Q: The target is ribosomal RNA large subunit methyltransferase H from Pseudomonadota: MKITLGVIGKCKAGSPEGEIIARYAERMKWTLNIREKDNASQQDEARFLQFCIAPGAKVVVLDERGKNISSPELAGIVENWMLSGCSEICFLIGGADGHLDSTRQKADLLLSFGRLTLPHILMRAVLTEQIYRIETIIGGHPYHRA

The starting antibody Fv, numbered sequentially along each chain, is: VH: EVKLEESGGGLVQPGGSMKLSCAASGFTVSEDTMDWVRQSPEKGLEWVAEINNEEGEIAIHYAESVKGRFTVSRDDSKSSVYLQMNSLRAEDTGIYYCSGYLLRYWGQGTLVTVSA VL: QVVLTQSPGIMSASPGEKVTITCSASSSLDSMYWFQQKPGTSPKLWIYSTDNLVSGVPARFRGSGSGTSYSLTISRMEAEDAATYYCQQSDNKPLTFGGGTKLEIK

Predicted starting complex, target first:
């Protein structure tokens, strides 16, 4: 499985969030590619994020309006995509002003991490951990404990 | 498997009219930005017109060189975009490309020749 | 309107040489896009948002720059890289392209 993270905001090497991201990315068997863009106008950000979507990829958009689901539920969704022939998933994290409707309309899953407001760099670290977690659930690794 | 196919090009006299069509498959024209771009040896690549959605409404933009003479439209039921070209001039001669998804996907182009 | 000036207009490179194509903008931009075009074909998006390679583009390609100065670099020229390269901006309407750089293999 190839995973692409399209994200707004550049994460400094050596920051706490960057170290968390690197830690989980190193543990994954799936390929993780992160595409970053500096903060810009909402339209320029959306243009970048939509370009991160490879043809045929399933798209997960992180948005406060999204579904708030459990890790096993997310793993189930991803596993179903894999069984239907999906080889690439693109996760999109917007900037401070959120996503344009055109970006949200690309989503195969609109996903929320809950009602709390989190900094977008911290959300990136949390998402990276969740991607590793759902990989372990699908593969039967004991990292996830219900 | 995005495919864009232009048609409707050909030879036309100055002052004439022509309508280009672009048939799209593999994505939804009503939800994506669609552009017309032309290419000539003299001017290179030149953006002509765009149809998209801005703030929930259809937005259409034209290059100054074609404003008032060219009209972009789309037919969502046929997954098609059109370029109506009126009052054609010799400088409108070129290969006309239909492009989608913010210039990511391109058709093969259709040649328009404006000559007396 | 934003004018994009590419340099050089035409260049040749031997296999294995480093190639750099530049694009200068008449006003500051947030990002630059690059297209590759071979004779008889339509332009292909090659690099998006300054430094991101489109899937399938060889890793020897690199995009860089900011503000008014952008470049496309090939670390080691290969015969298949011979093409015309265009820079393109979408920050401002009208969308504009550079005049192109024709890259030939020696």

A: The structures and binding effects discussed here, however plausible, are computed rather than measured.

Q: Does the heavy-chain Y101L variant lose affinity for the target?

A: Yes, predicted affinity is lost, so the start remains the running best. In CDR-H3, Y101 hydrogen-bonds to the backbone of target Q50 and rests against Q50 and K106. Leucine lacks both ring and hydroxyl, which may be why the variant cannot be placed reliably.

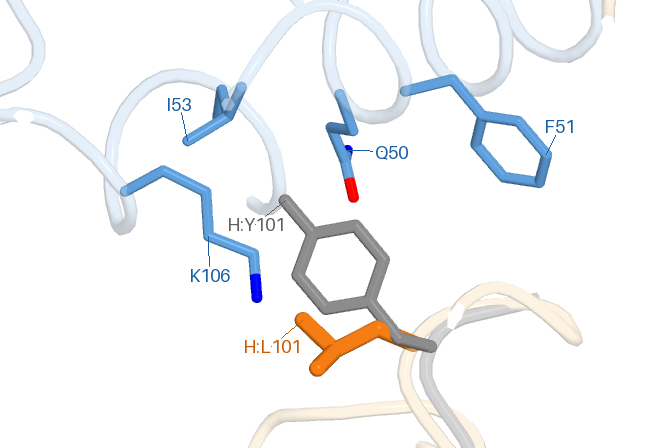
Heavy-chain Y101L, with the old side chain gray, the new one orange and target Q50, F51, I53 and K106 blue. Only one of the repeated predictions is pictured each time, with dashes for its possible hydrogen bonds; the text goes by what most predictions agree on, which may be fewer bonds.

Q: Light-chain N52F: keep or toss, binding-wise?

A: Keep; predicted binding improves greatly, making this the running best. The CDR-L2 asparagine only grazes target R35, E36 and F48, whereas phenylalanine packs against R35 and F48. Its ring probably suits the aromatic neighbor and the arginine's long side chain.

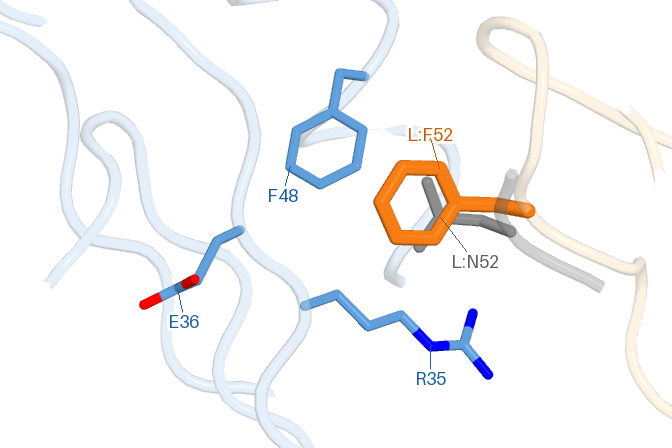
Light-chain N52F beside target R35, E36 and F48.

Q: Does heavy-chain E31K/E55A/Y101W reduce the binder's affinity?

A: No, predicted affinity seems steady, and the set is not adopted. Where the glutamates made little contact, K31 now leans on target Q105 and the A55 backbone hydrogen-bonds to target D101. W101 retains the bond to target Q50 and the contact with K106, but shifts its other packing from Q50 to I53.

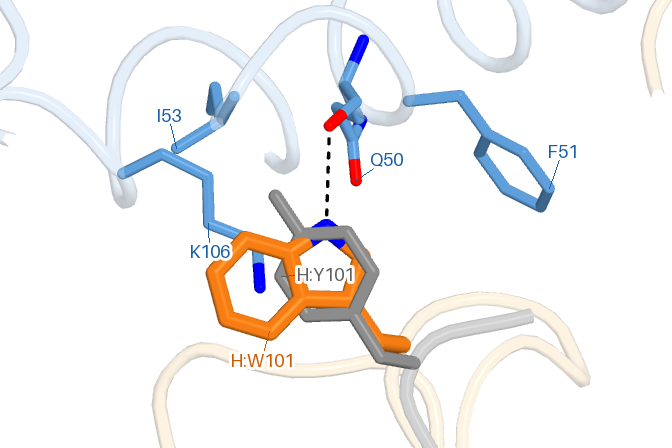
Heavy-chain Y101W with target Q50, F51, I53 and K106.

Q: Does heavy-chain E31K alone cost affinity?

A: No, modelled affinity is preserved, and the running best stands. Either side chain at this CDR-H1 position merely brushes target Q105 and K106, perhaps too lightly for the charge reversal to matter.

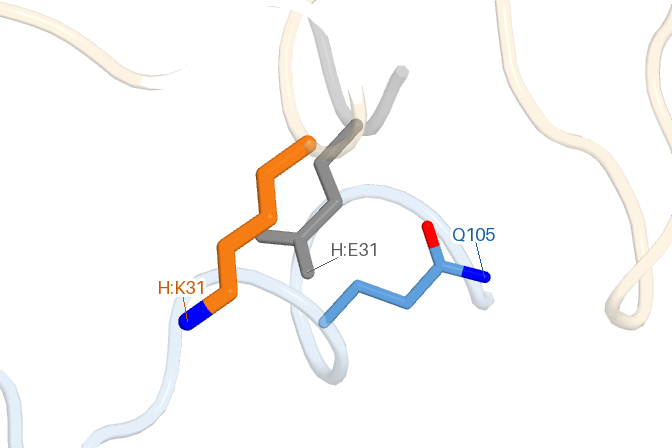
Heavy-chain E31K near target Q105.

Q: Heavy-chain E55A by itself: keep or toss?

A: Toss; predicted binding worsens sharply. Glutamate and alanine alike hardly reach target D101 from CDR-H2, so the contacts do not explain the drop. The same substitution is tolerated alongside E31K/Y101W, suggesting that its effect depends on context.

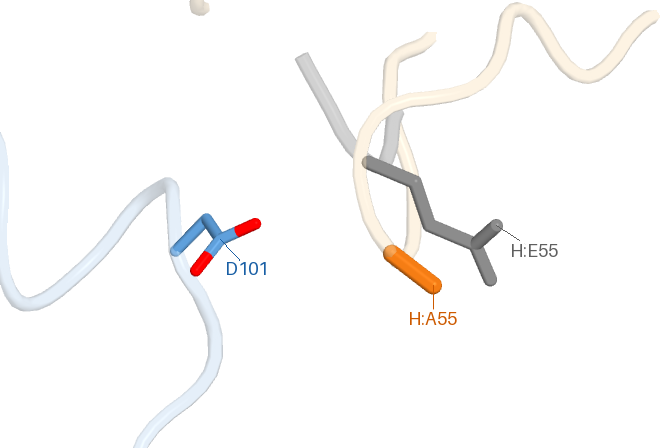
Heavy-chain E55A near target D101.

Q: Does heavy-chain G56Q reduce affinity for the target?

A: Yes, computed affinity falls steeply, so glycine stays. G56 has no lasting contact, while Q56 hydrogen-bonds through its backbone to target D101. Elsewhere, heavy-chain L102 gains a backbone bond to target R47 and light-chain S90 loses its own. CDR-H2 may need a shape that glycine adopts more easily.

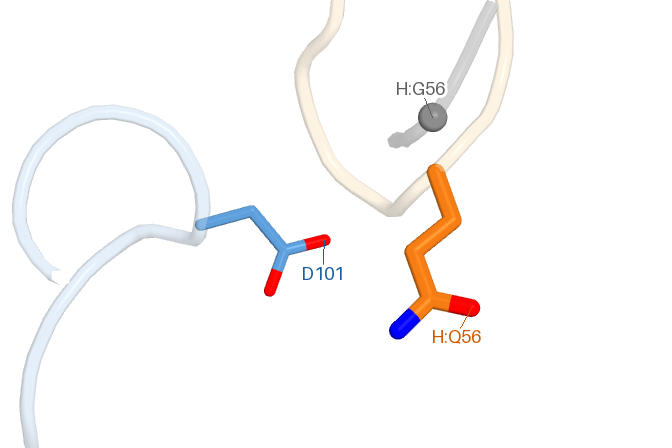
Heavy-chain G56Q with target D101.

Q: Does the variant combining heavy-chain D32Y with light-chain S31E/Y33M lose affinity?

A: Yes, the predicted loss is large, and the set is dropped. Beforehand, D32 forms a salt bridge with target K106, S31 hydrogen-bonds to target D44, and Y33 lies against target F51. The variant has no dependable pose. Glutamate beside D44 could be repelled, but this round cannot single out a cause.

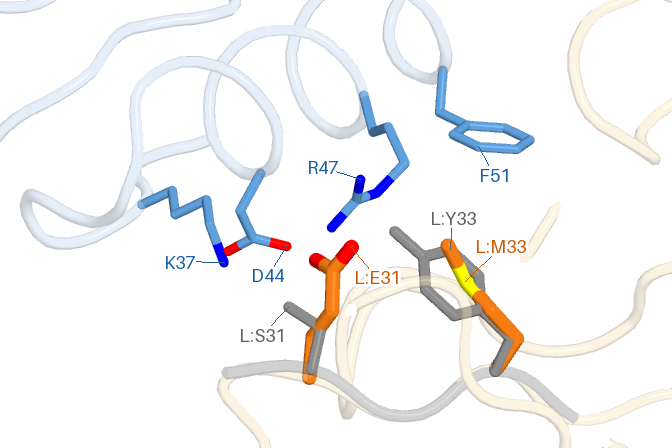
Light-chain S31E/Y33M laid onto the earlier pose, with target K37, D44, R47 and F51.

Q: Heavy-chain D32Y/E55A/Y101W: keep or toss?

A: Keep; predicted binding improves, and all three enter the running best. Y32 trades the salt bridge for packing against target Q50 and K106. W101 preserves the bond to the target Q50 backbone and now covers Q50, I53 and P55 instead of Q50 and K106. A55 still scarcely meets target D101. Heavy-chain V2 also reaches target P55, while light-chain F52 loses its packing with target R35. Larger rings plausibly suit the nonpolar I53 and P55 patch and its surroundings, though the credit belongs to the set.

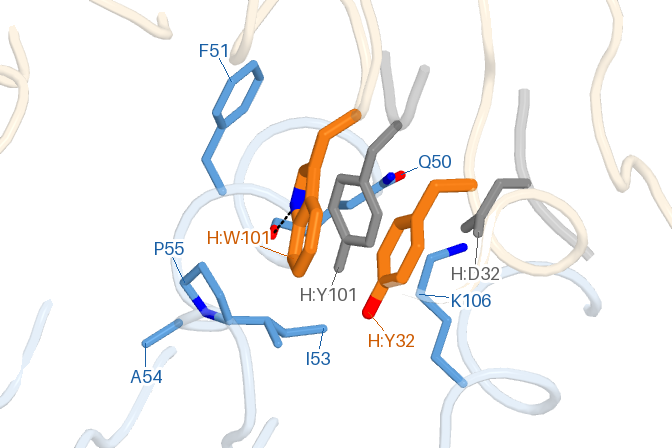
Heavy-chain D32Y/Y101W with target Q50, F51, I53, A54, P55 and K106.

Q: Does light-chain S49P reduce affinity?

A: Yes, modelled affinity drops heavily, so serine stays. From CDR-L2, S49 hydrogen-bonds to target K37. Proline removes the hydroxyl and constrains the backbone, either of which could explain why no convincing pose emerges.

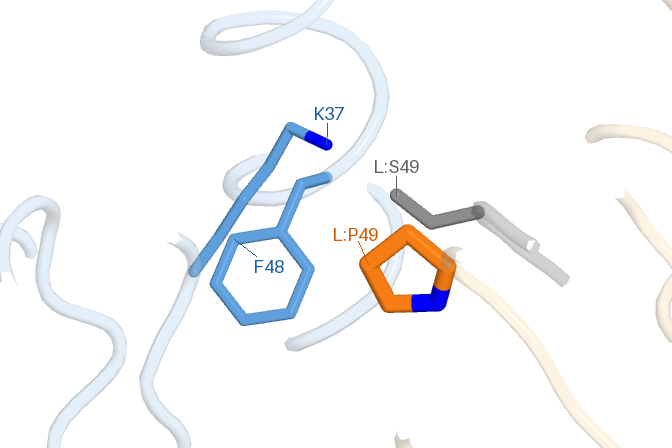
Light-chain S49P beside target K37 and F48.

Q: Does the variant with heavy-chain W101M/L102R and light-chain Y33T lose affinity?

A: Yes, a great deal by prediction, and it is discarded. W101, L102 and Y33 together cover target R47, Q50, F51, I53 and P55. The variant sits differently, with M101 against target G76, R102 at target N80, L83 and S84, and T33 without a stable partner. Stripping so much aromatic and nonpolar surface probably undoes the original fit.

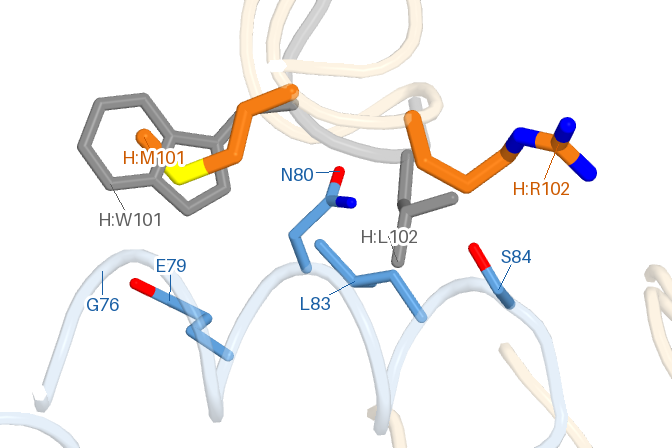
Heavy-chain W101M/L102R, with the old binder laid onto the new pose near target G76, N80, L83 and S84.

Q: Heavy-chain E31M/G56V with light-chain D91G: keep or toss?

A: Toss; predicted binding is much worse, with no trustworthy placement. E31 and G56 only skim target K106 and Q105, respectively. D91 in CDR-L3, although near the like-charged target D44, forms a salt bridge with target R47. Losing that bridge or putting a branched residue in glycine's place could each contribute.

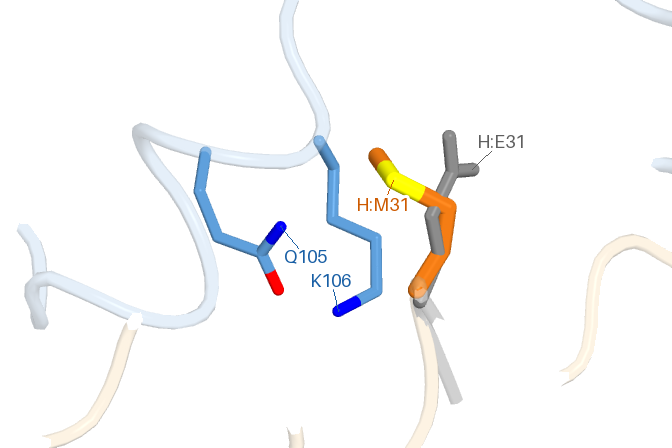
Heavy-chain E31M near target Q105 and K106.

Q: Does light-chain V54E reduce affinity?

A: No, predicted affinity increases, giving a new running best. Neither residue at this CDR-L2 position holds a contact with the target. Elsewhere, light-chain S31 gains a hydrogen bond to target K37, and light-chain S90 stops packing against target R47. The benefit appears indirect, and the contacts do not settle its cause.

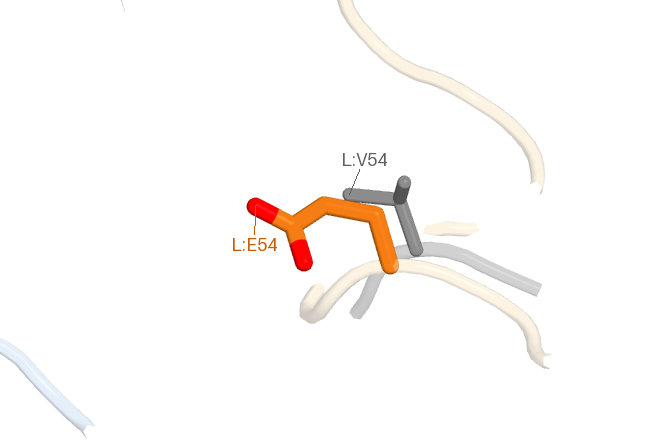
Light-chain V54E, with no target residue close enough to draw.

Q: Does the variant with heavy-chain G56S/R104Q and light-chain S49A lose affinity?

A: Yes, expected affinity falls a long way, and the set is rejected. G56 is at the fringe of target Q105, but R104 hydrogen-bonds to the backbone of target F51 and I53, and S49 bonds to target K37 while touching F48. The variant's placement is uncertain. Glutamine may fall short of arginine's reach, and alanine has no hydroxyl, but the effects cannot be separated.

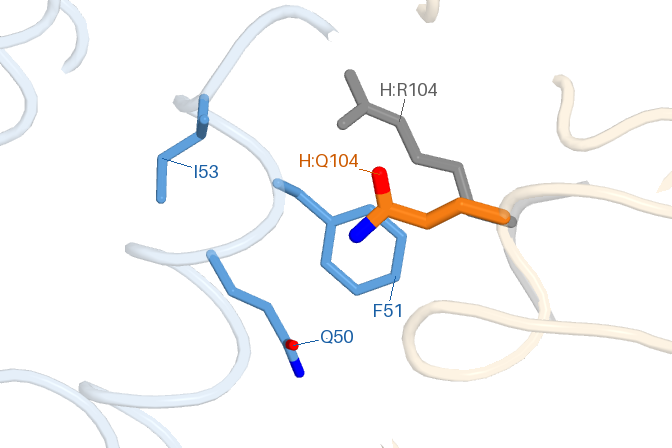
Heavy-chain R104Q laid onto the earlier pose, with target Q50, F51 and I53.

Q: Light-chain S49G: keep or toss?

A: Toss; computed binding worsens greatly. Glycine gives up the contacts with target K37 and F48, and the binder shifts. Salt bridges appear from heavy-chain E50 to target R47 and from light-chain D30 to target K37, but heavy-chain V2 and W101 lose packing with target P55 and Q50, respectively. Every replacement tried for S49 removes its hydroxyl, suggesting that this group helps position the binder.

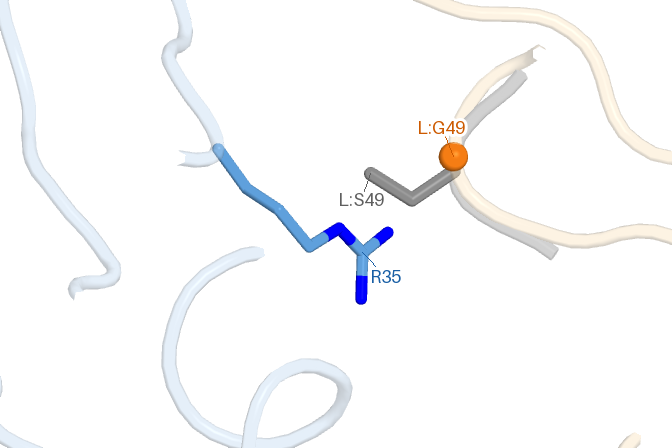
Light-chain S49G, with the old binder laid onto the new pose near target R35.

Q: Does heavy-chain E31S/Y32W with light-chain Y48W reduce affinity?

A: No, predicted affinity seems steady, so the running best is unchanged. Heavy-chain S31 keeps the backbone bond to target K106, and W32 adds target I53 to its contacts. Light-chain W48 extends from target F48 and F51 to R35 and C52. Losses may offset these gains, including heavy-chain W101's packing with target Q50 and light-chain S31's bond to target K37.

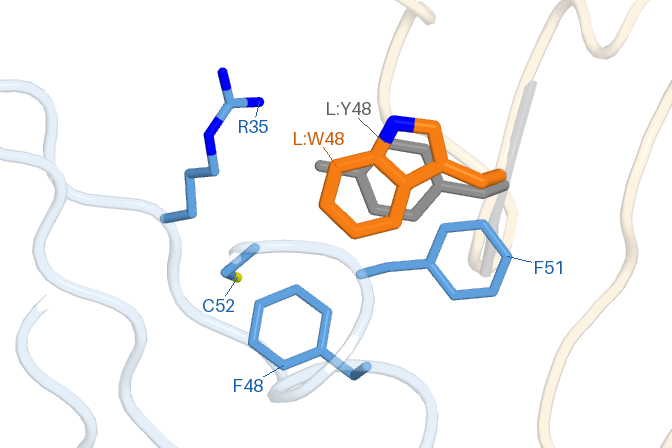
Light-chain Y48W with target R35, F48, F51 and C52.

Q: Does the variant with heavy-chain W101D/R104Y and light-chain S31R lose affinity?

A: Yes, severely by prediction, and it is set aside with no reliable pose. Aspartate puts charge where tryptophan covered target I53 and P55. Tyrosine is unlikely to reproduce R104's bonds to the target backbone, and R31 brings bulk and positive charge where serine bonded to target K37 and D44. Any of these could hurt.

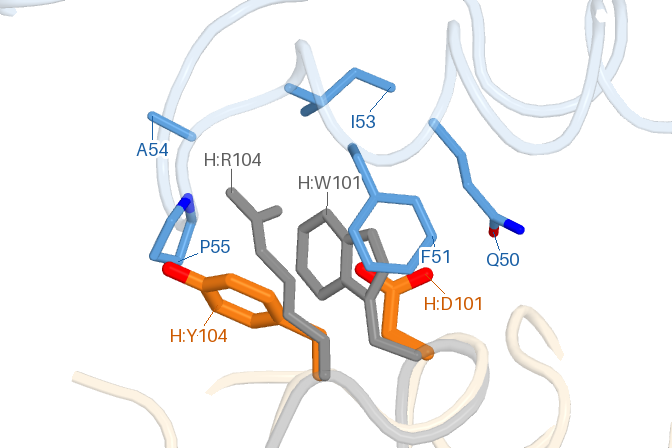
Heavy-chain W101D/R104Y laid onto the earlier pose, with target Q50, F51, I53, A54 and P55.

Q: Heavy-chain E54W: keep or toss?

A: Toss; predicted binding worsens. The CDR-H2 glutamate just brushes target S102, whereas tryptophan packs against target R47 and L100. However, light-chain S31 loses its bond to target K37, so the added bulk may disturb the fit elsewhere.

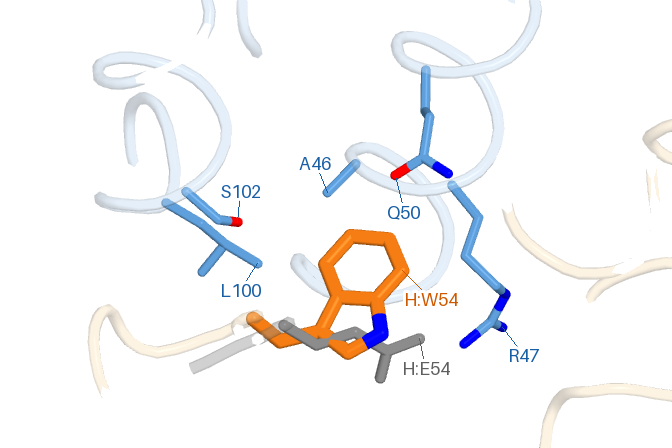
Heavy-chain E54W with target A46, R47, Q50, L100 and S102.

Q: Which design comes out best overall?

A: The one carrying heavy-chain D32Y/E55A/Y101W and light-chain N52F/V54E, which has a confidently modelled interface and is predicted to bind far better than the start: VH: EVKLEESGGGLVQPGGSMKLSCAASGFTVSEYTMDWVRQSPEKGLEWVAEINNEAGEIAIHYAESVKGRFTVSRDDSKSSVYLQMNSLRAEDTGIYYCSGWLLRYWGQGTLVTVSA VL: QVVLTQSPGIMSASPGEKVTITCSASSSLDSMYWFQQKPGTSPKLWIYSTDFLESGVPARFRGSGSGTSYSLTISRMEAEDAATYYCQQSDNKPLTFGGGTKLEIK

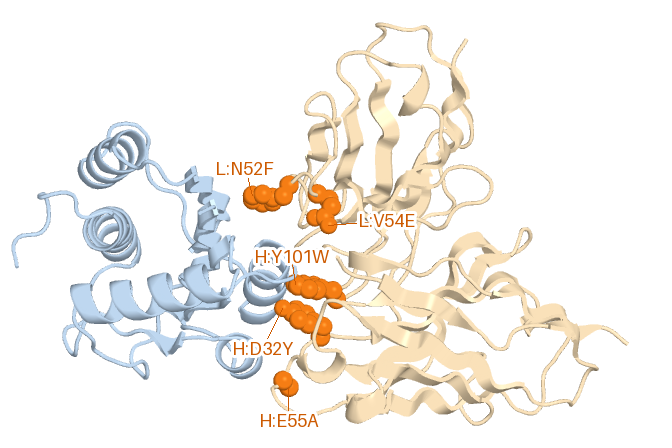
The final complex, with the target pale blue, the binder pale orange and side chains that differ from the start as orange spheres.

Q: What does this target want from a binder?

A: The predictions favor aromatic and nonpolar cover over target F48 and F51, supplied by light-chain Y33, L45, Y48 and F52, the last being the clearest single gain. They also favor aromatics at heavy-chain 32 and 101, adopted together with A55, across target Q50, I53, P55 and K106.

Around that packing, they favor keeping precise polar contacts: light-chain serines 31 and 49 at target K37, with the former also at D44, and heavy-chain R104 at the backbone of target F51 and I53. Target R47 is met by nonpolar heavy-chain L102 and acidic light-chain D91. Of these, only S49 is tested alone. Glutamate at light-chain 54 is favored without direct contact.

They argue against replacing heavy-chain G56 or light-chain S49, removing the ring at heavy-chain 101, or placing tryptophan at heavy-chain 54. Added contacts alone do not guarantee better predicted binding, especially when existing ones are lost.